Designing a minibinder against CbiE

The target is precorrin-6y C5,15-methyltransferase (decarboxylating) subunit CbiE.

Target sequence: MKGKIWVVGVGPGSPEYFTQKARKAIKGSDILIGYDLCLNAARDLIHDKTIIEMTWSNRDETLDYIKKEMTSGKNCSILRSGDPNFSGSSGIEDIYDRFPDAEIIPGISSVQVAAAKSKLSWDKIVLLTFHVTEDLENKKQSLLDSVRRREIVLLLSESRFMPKDVAKFLLSGGVDEKMPTTVYENLTLKNERIFHGNLKELAGKDFTYLSVVIIGK

Starting binder sequence: MSREEKFEEIAKLAAEFEEKQAKNLPILLEKLANASPSERKKILDAYTESFMMEFMYFEMKVQEVLDS

Here is the predicted structure of the unmutated complex.
């Protein structure tokens, strides 16, 4: 009988944000795989299991390995940061193609934590993701349009469009330099930092990659 | 942790990250060399995801040392 494959959202970083369903899947797994960031999030749950750190160099080999182990009856969890479907991309679609019977277990996204910390209702937020390989220019225009409509925008940082770049783009688009902004760095981790300021200040600061940006509050 | 101890620990983290990238790059180049034009975008997208996940962990660990 084939083993089970779970694709498990491990949450934003802190072990406190693991869902019970995620914990059950991990406990029921013989094999855990994931990038070091994901394995670090699950560090208290990984005893008595085969643990494989995924890297670019071993990705295909690792996925082939767990497919063979599943056929022999082993249960496997593929760990993903936050929620598996958030900031989607080719990586998660490849996993779905390779493991069509996998069960996807949602996790808490850092944007959910950011919305909670800022006391923002989801129906007052436009959520934009730049953690994708799609055409960045269309996403930038959506951002500018939302801000011009005075909508509050939550977004994740992207290496080609960091918080400083977001601010510069919006300023060049004529947005008021006093527009309030908040940035949460390393949310739920020990080195979490919070910036409260405006667009002008944001244009002059550097932030870590692992950040959530709020424009309009 | 002393300034010198922090520097040494960060240097170790940087060396570990660099070692991973040194292993990753030949694999990327081989996959790109063997790929059709349409496959190249998918390969670069997947590589970008891997790189960013590995970099985020490195960045997190460096920040932890700086704050210790």
């Amino acid at each position: 009988m084939k083993g089970k494959i779970w694709v498990v959202g491990v949450g934003p970083g802190s072990p406190e944000y693991f869902t019970q369903k995620a914990r059950k899947a991990i406990k029921g797994s013989d094999i855990l795989i994931g990038y070091d960031l994901c394995l670090n999030a699950a560090r208290d749950l990984i005893h008595d299991k085969t643990i494989i750190e995924m890297t670019w160099s071993n990705r295909d080999e690792t996925l082939d390995y767990i497919k063979k182990e599943m056929t022999s009856g082993k249960n496997c969890s593929i760990l993903r940061s936050g929620d598996p479907n958030f900031s989607g991309s080719s990586g998660i679609e490849d996993i779905y193609d390779r493991f069509p019977d996998a069960e996807i277990i949602p996790g808490i996204s850092s944007v959910q934590v950011a919305a909670a910390k800022s006391k923002l209702s989801w129906d007052k937020i436009v959520l934009l993701t730049f953690h994708v390989t799609e055409d960045l220019e269309n996403k930038k225009q959506s951002l500018l349009d939302s801000v011009r409509r005075r909508e509050i925008v939550l977004l994740l940082s992207e290496s080609r469009f960091m918080p400083k770049d977001v601010a510069k783009f919006l300023l060049s688009g004529g947005v008021d330099e006093k527009m309030p902004t908040t940035v949460y760095e390393n949310l739920t981790l020990k080195n979490e930092r919070i910036f409260h300021g405006n667009l002008k200040e944001l244009a002059g600061k550097d932030f870590t990659y692992l950040s959530v940006v709020i424009i309009g509050k | 942790m002393s300034r010198e101890e922090k520097f040494e620990e960060i240097a170790k983290l940087a060396a570990e990250f660099e070692e991973k990238q040194a292993k990753n790059l030949p694999i990327l180049l081989e996959k790109l060399a063997n790929a059709s034009p349409s496959e190249r975008k998918k390969i670069l997208d997947a590589y970008t995801e891997s790189f960013m996940m590995e970099f985020m962990y490195f960045e997190m660990k460096v920040q932890e040392v700086l704050d210790s």

All structures and binding effects described here are computed predictions, not measurements.

How does the starting binder, the first parent, fare with K to R at position 31, D to Y at 45, Y to I at 57 and E to I at 59? Result: The variant underperforms by a wide margin in silico and is dropped. The binder shifts on the target. R31 loses the salt bridge to target D60, and Y45 trades hydrogen bonds with target S90 and T133 for contacts around V132 and R160. I57 keeps only target L37, while I59 has no steady partner. No single replacement can be blamed.

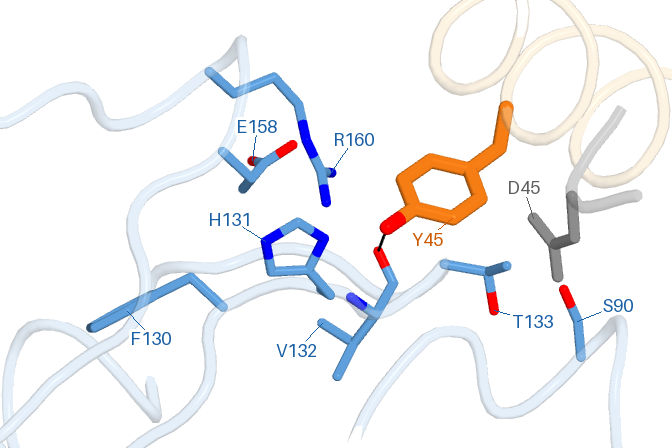
D to Y at position 45 near target S90, V132, T133 and R160, with the old side chain gray, the new one orange and target residues blue. These views use one predicted model apiece and draw its polar contacts as dashes; the text follows the consensus of the predictions, so the two can differ.

What does E to F at position 54, in the binder's second helix, do? Result: It underperforms the parent in silico. E54 lies against target T55 and hydrogen-bonds to the backbone of W56. The phenylalanine reaches target Y35, D36 and T55 but cannot make that bond, which suggests that extra packing is a poor substitute for the polar link.

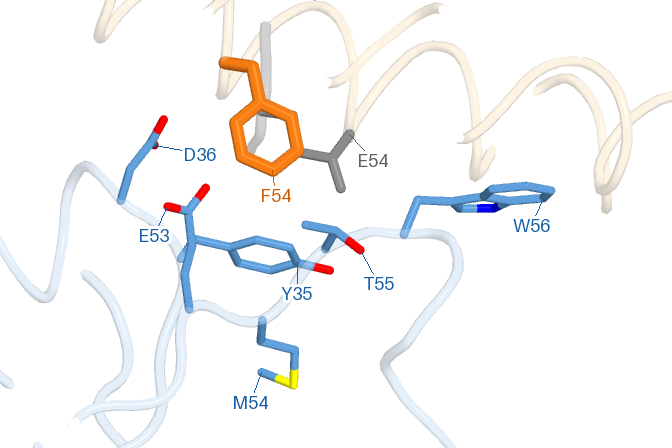
E to F at position 54, with target Y35, D36, T55 and W56.

What follows from I to K at position 27 and L to A at 28, in the first helix? Result: The variant ties with the parent in silico and is not kept. K27 gives up packing on target W56 but hydrogen-bonds to the backbone of S57, and A28 still touches W56. Gains and losses may balance. Binder E54 also loses its backbone bond here, so that bond is not always decisive.

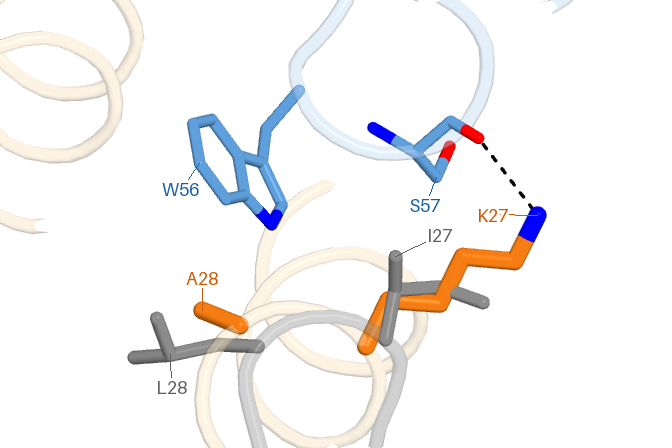
I to K at position 27 and L to A at 28, with target W56 and S57.

How does N to V at position 24 compare? Result: This variant underperforms in silico. Binder N24 packs on target W56 and makes hydrogen bonds involving W56 and S57, whereas valine retains only the packing. The site probably rewards a side chain that can also hydrogen-bond.

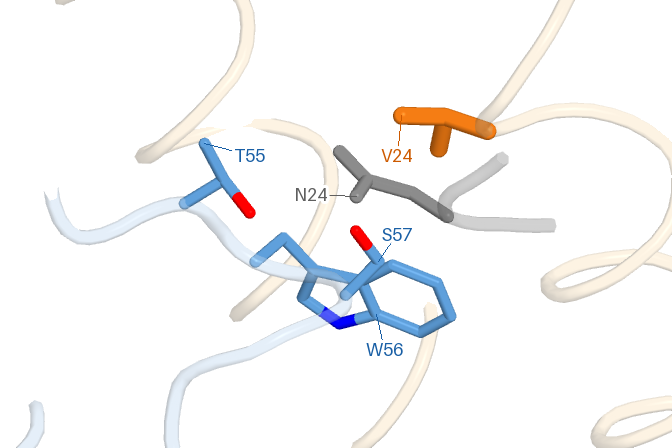
N to V at position 24, with target T55, W56 and S57.

What happens with S to F at position 50, E to H at 54, Y to K at 57 and E to F at 59? Result: The combination underperforms heavily in silico. No reliable binding arrangement emerges, so the new contacts are unknown. In the parent, the small S50 sits against target Y35 and W56, where a ring might be crowded, but the other replacements could matter as much.

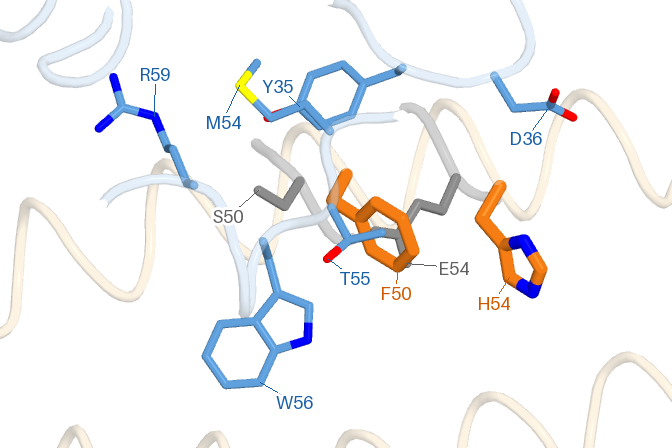
S to F at position 50 and E to H at 54, with target Y35, D36, T55 and W56.

And K to Y at position 20, E to N at 49, S to A at 50 and E to V at 54? Result: In silico, the variant falls far short of the parent, and its placement is too uncertain to interpret. The replacements remove the groups that form salt bridges with target D36, E53 and R80 and hydrogen bonds with Y35 and W56. Losing them together plausibly leaves little to orient the helices.

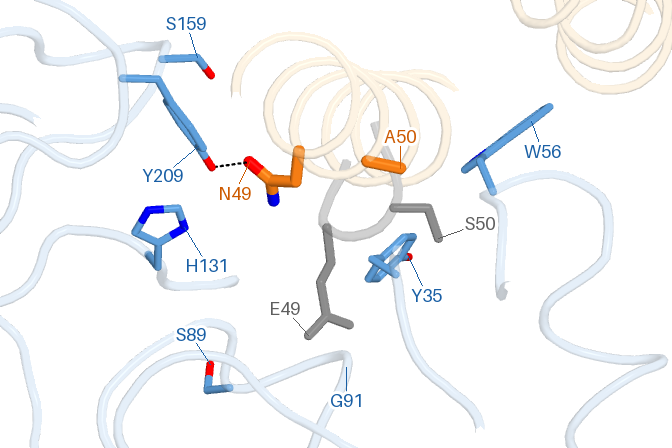
E to N at position 49 and S to A at 50, with target Y35, W56, S159 and Y209.

What is the effect of M to Q at position 56 and E to M at 59? Result: The variant matches the parent in silico and is set aside. Q56 stays on target L37 and swaps packing against Y209 and L210 for a hydrogen bond to N186. M59 leaves target T208 and Y209 and only grazes N191. This end of the interface appears tolerant.

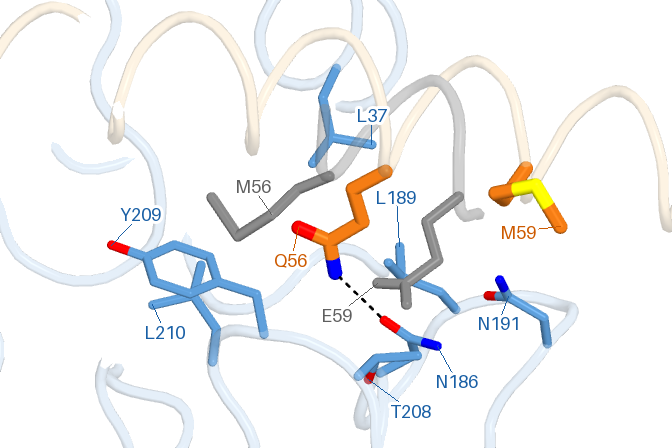
M to Q at position 56 and E to M at 59, with target L37, N186, N191, Y209 and L210.

How do K to F at position 42 and Y to G at 57 perform? Result: Together they outperform in silico, and the variant becomes the parent. K42 has no steady partner, whereas F42 rests on target S90, whose backbone now hydrogen-bonds to binder D45. G57 gives up the tyrosine's packing on target D36 and N40 and just brushes L37. The gain could come from the new S90 contacts, from removing bulk at 57, or both.

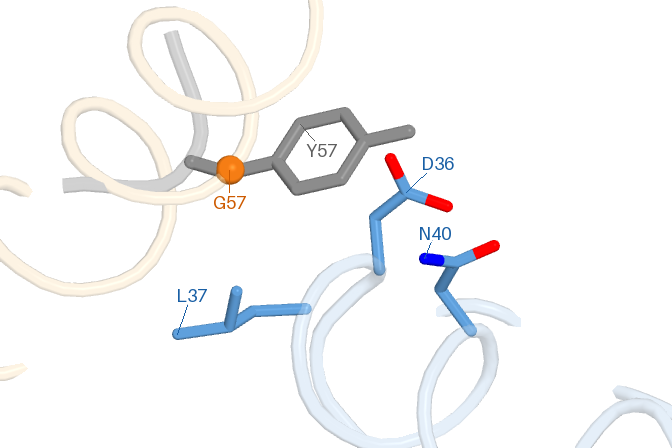
Y to G at position 57, with target D36, L37 and N40.

What about I to V at position 27? Result: Valine outperforms isoleucine in silico and is carried forward. Both pack on target W56 and S57, so the local contacts do not explain the gain. Binder F42 adds a backbone hydrogen bond with target S90, perhaps reflecting a subtle reseating.

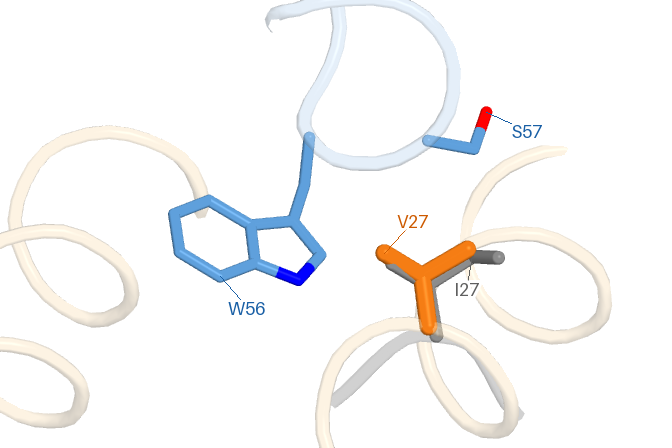
I to V at position 27, with target W56 and S57.

What does Y to F at position 47 change? Result: The two designs are level in silico, and Y47 stays. Either ring packs on target W56, so the hydroxyl seems to add little.

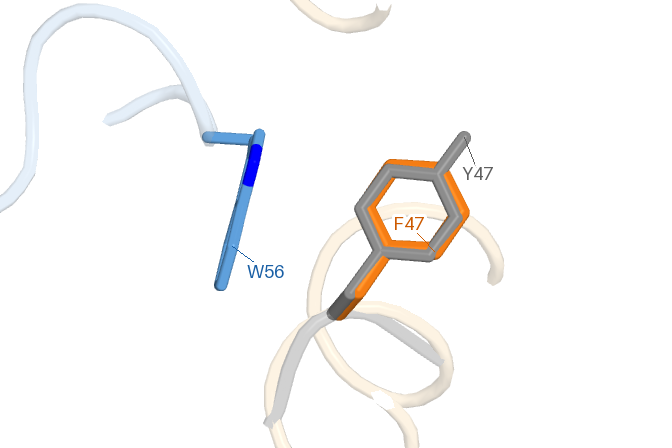
Y to F at position 47, with target W56.

How does a variant with K to A at position 41, F to R at 42, A to M at 46 and F to L at 55 fare? Result: It outperforms in silico and takes over as the parent. R42 exchanges packing on target S90 for a salt bridge with D94. The longer M46 keeps target W56 and S90 and also reaches D94. A41 retains only a faint contact with target T133, and position 55 has no steady partner before or after. Engaging D94 is a plausible source of the gain, though no replacement is tested alone.

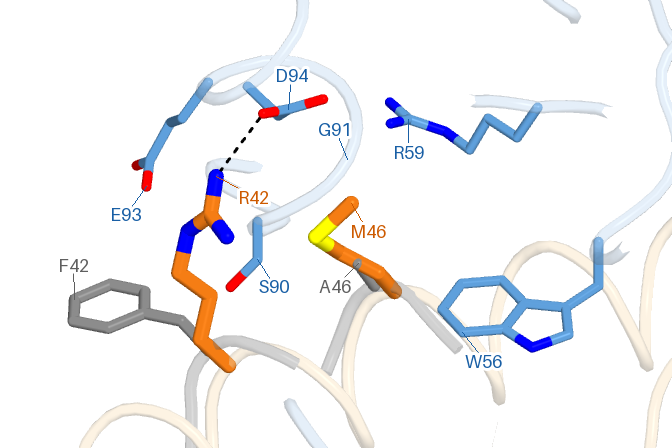
A to M at position 46 and F to R at 42, with target W56, S90 and D94.

What comes of A to R at position 41 and E to N at 54? Result: The pair underperforms sharply in silico. R41 only skims target E134. The shorter N54 loses the T55 packing and the W56 backbone bond, making just glancing contact with target Y35 and E53. Binder D45 also loosens its hold on target S90. Glutamate's reach may matter at 54, although R41 could share the blame.

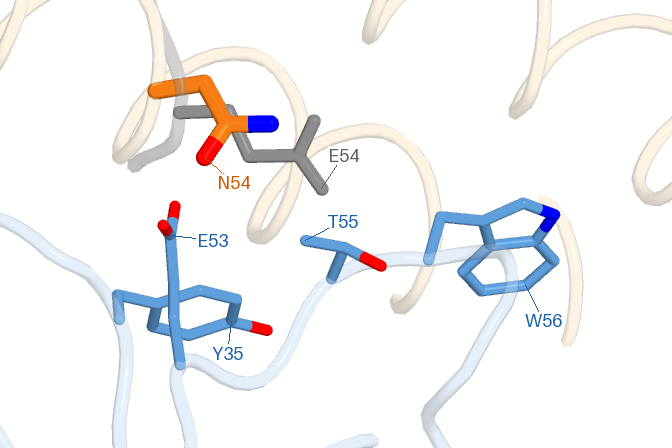
E to N at position 54, with target Y35, E53, T55 and W56.

How do K to Y at position 20 and M to W at 52 compare? Result: The variant underperforms the parent in silico. The uncharged Y20 cannot keep the salt bridge to target E53, while W52 packs on target Y209 as methionine does. The lost charge pair is the likelier cause.

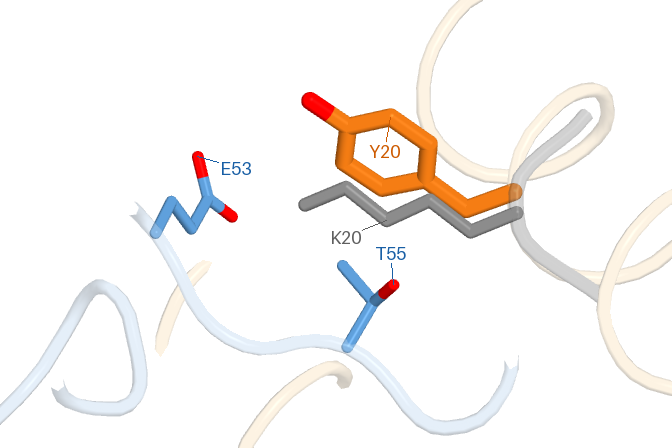
K to Y at position 20, with target E53 and T55.

What happens with K to Y at position 20, D to Y at 45, M to S at 46 and G to F at 57? Result: This set underperforms by a large margin in silico. Y20 leaves target E53 for T55, S46 trades broad packing for a hydrogen bond to W56, and F57 covers D36, L37 and N40. Y45 abandons target S90 and reaches V132, E158 and R160. The binder shifts, losing salt bridges to target D60, R80 and D94. Both variants with Y45 move, which hints that this ring displaces the helix.

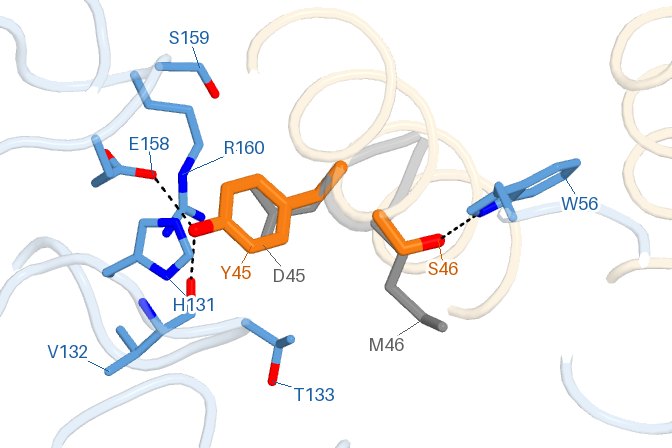
D to Y at position 45 and M to S at 46, with the old binder laid onto the new pose and target W56, V132, T133, E158 and R160 shown.

What is the effect of Y to W at position 47 and G to A at 57? Result: The variant keeps pace with the parent in silico and is not adopted. W47 still packs on target W56, and A57 adds packing on D36 and L37. Position 47 seems to accept different aromatic rings, and 57 has room for a methyl group.

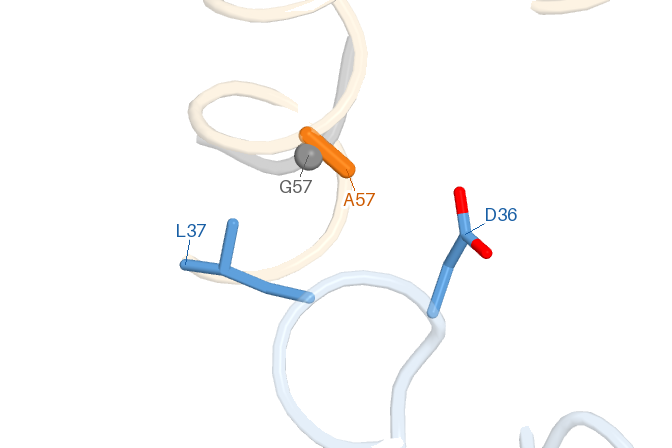
G to A at position 57, with target D36 and L37.

What follows from N to D at position 24, L to A at 28, Y to D at 47 and K to R at 61? Result: In silico, the variant underperforms severely. D24 hydrogen-bonds to target W56 and S57, A28 and D47 still touch W56, and R61 keeps the salt bridge to D36. However, binder V27, K31 and I43 all lose contact with W56. Less nonpolar bulk and added negative charge probably make a poorer pocket for that ring.

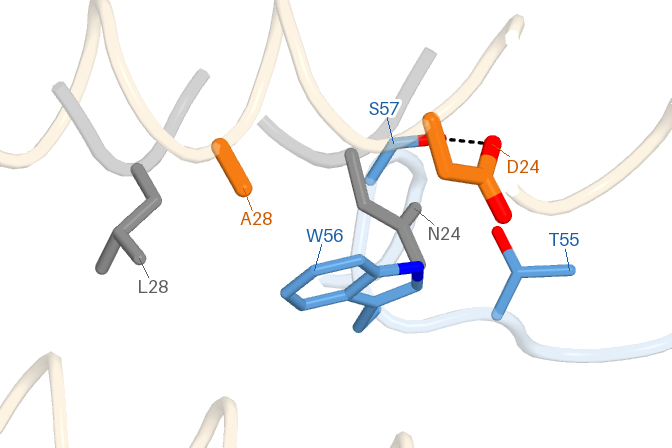
N to D at position 24 and L to A at 28, with target T55, W56 and S57.

How do N to W at position 24 and V to T at 27 perform? Result: They underperform greatly in silico, and the parent stands. W24 packs on target T55 and W56 and gains a backbone hydrogen bond with W56, but loses the bonds to S57. T27 makes only light contact with target W56 and S57, and binder M46 comes off W56. The bulky tryptophan may distort the pocket, though the more polar threonine could contribute.

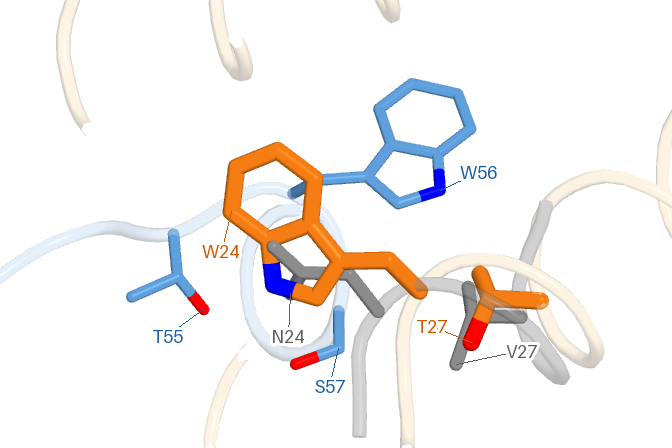
N to W at position 24 and V to T at 27, with target T55, W56 and S57.

The best design overall carries V27, A41, R42, M46, L55 and G57. It far outperforms the starting binder in silico, and its interface is confidently predicted.

Final binder sequence: MSREEKFEEIAKLAAEFEEKQAKNLPVLLEKLANASPSERARILDMYTESFMMELMGFEMKVQEVLDS

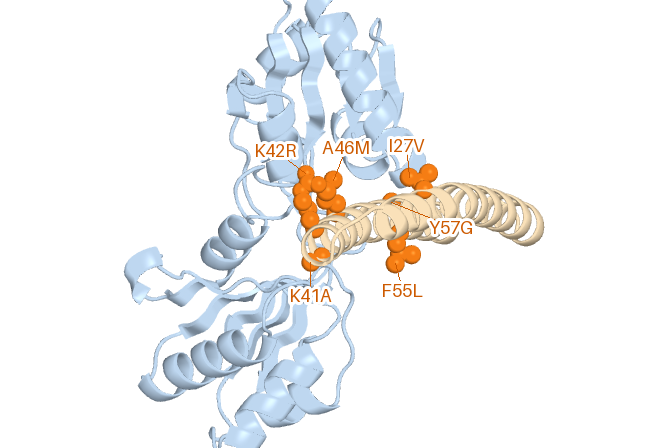
The final complex, with the target pale blue, the binder pale orange and side chains that differ from the start as orange spheres.

The predictions favor a binder that wraps target W56 in nonpolar surface from V27, L28, I43, M46, an aromatic ring at 47 and the chain of K31. Beside this pocket they favor N24, a small S50 and E54, which hydrogen-bond to target W56 and S57. Binder D45 holds target S90, while methionines at 52, 53, 56 and 60 cover target Y35, L37, L189, Y209 and L210, with some latitude at 56.

Around these contacts, the favored design pairs opposite charges: binder K20 with target E53, K31 with D60, R42 with D94, E49 with R80 and K61 with D36. Glycine or alanine suits binder position 57. The predictions argue against replacing N24 or E54 and, less firmly because other replacements accompany them, against tyrosine at 20 or 45 and added acidic side chains around target W56.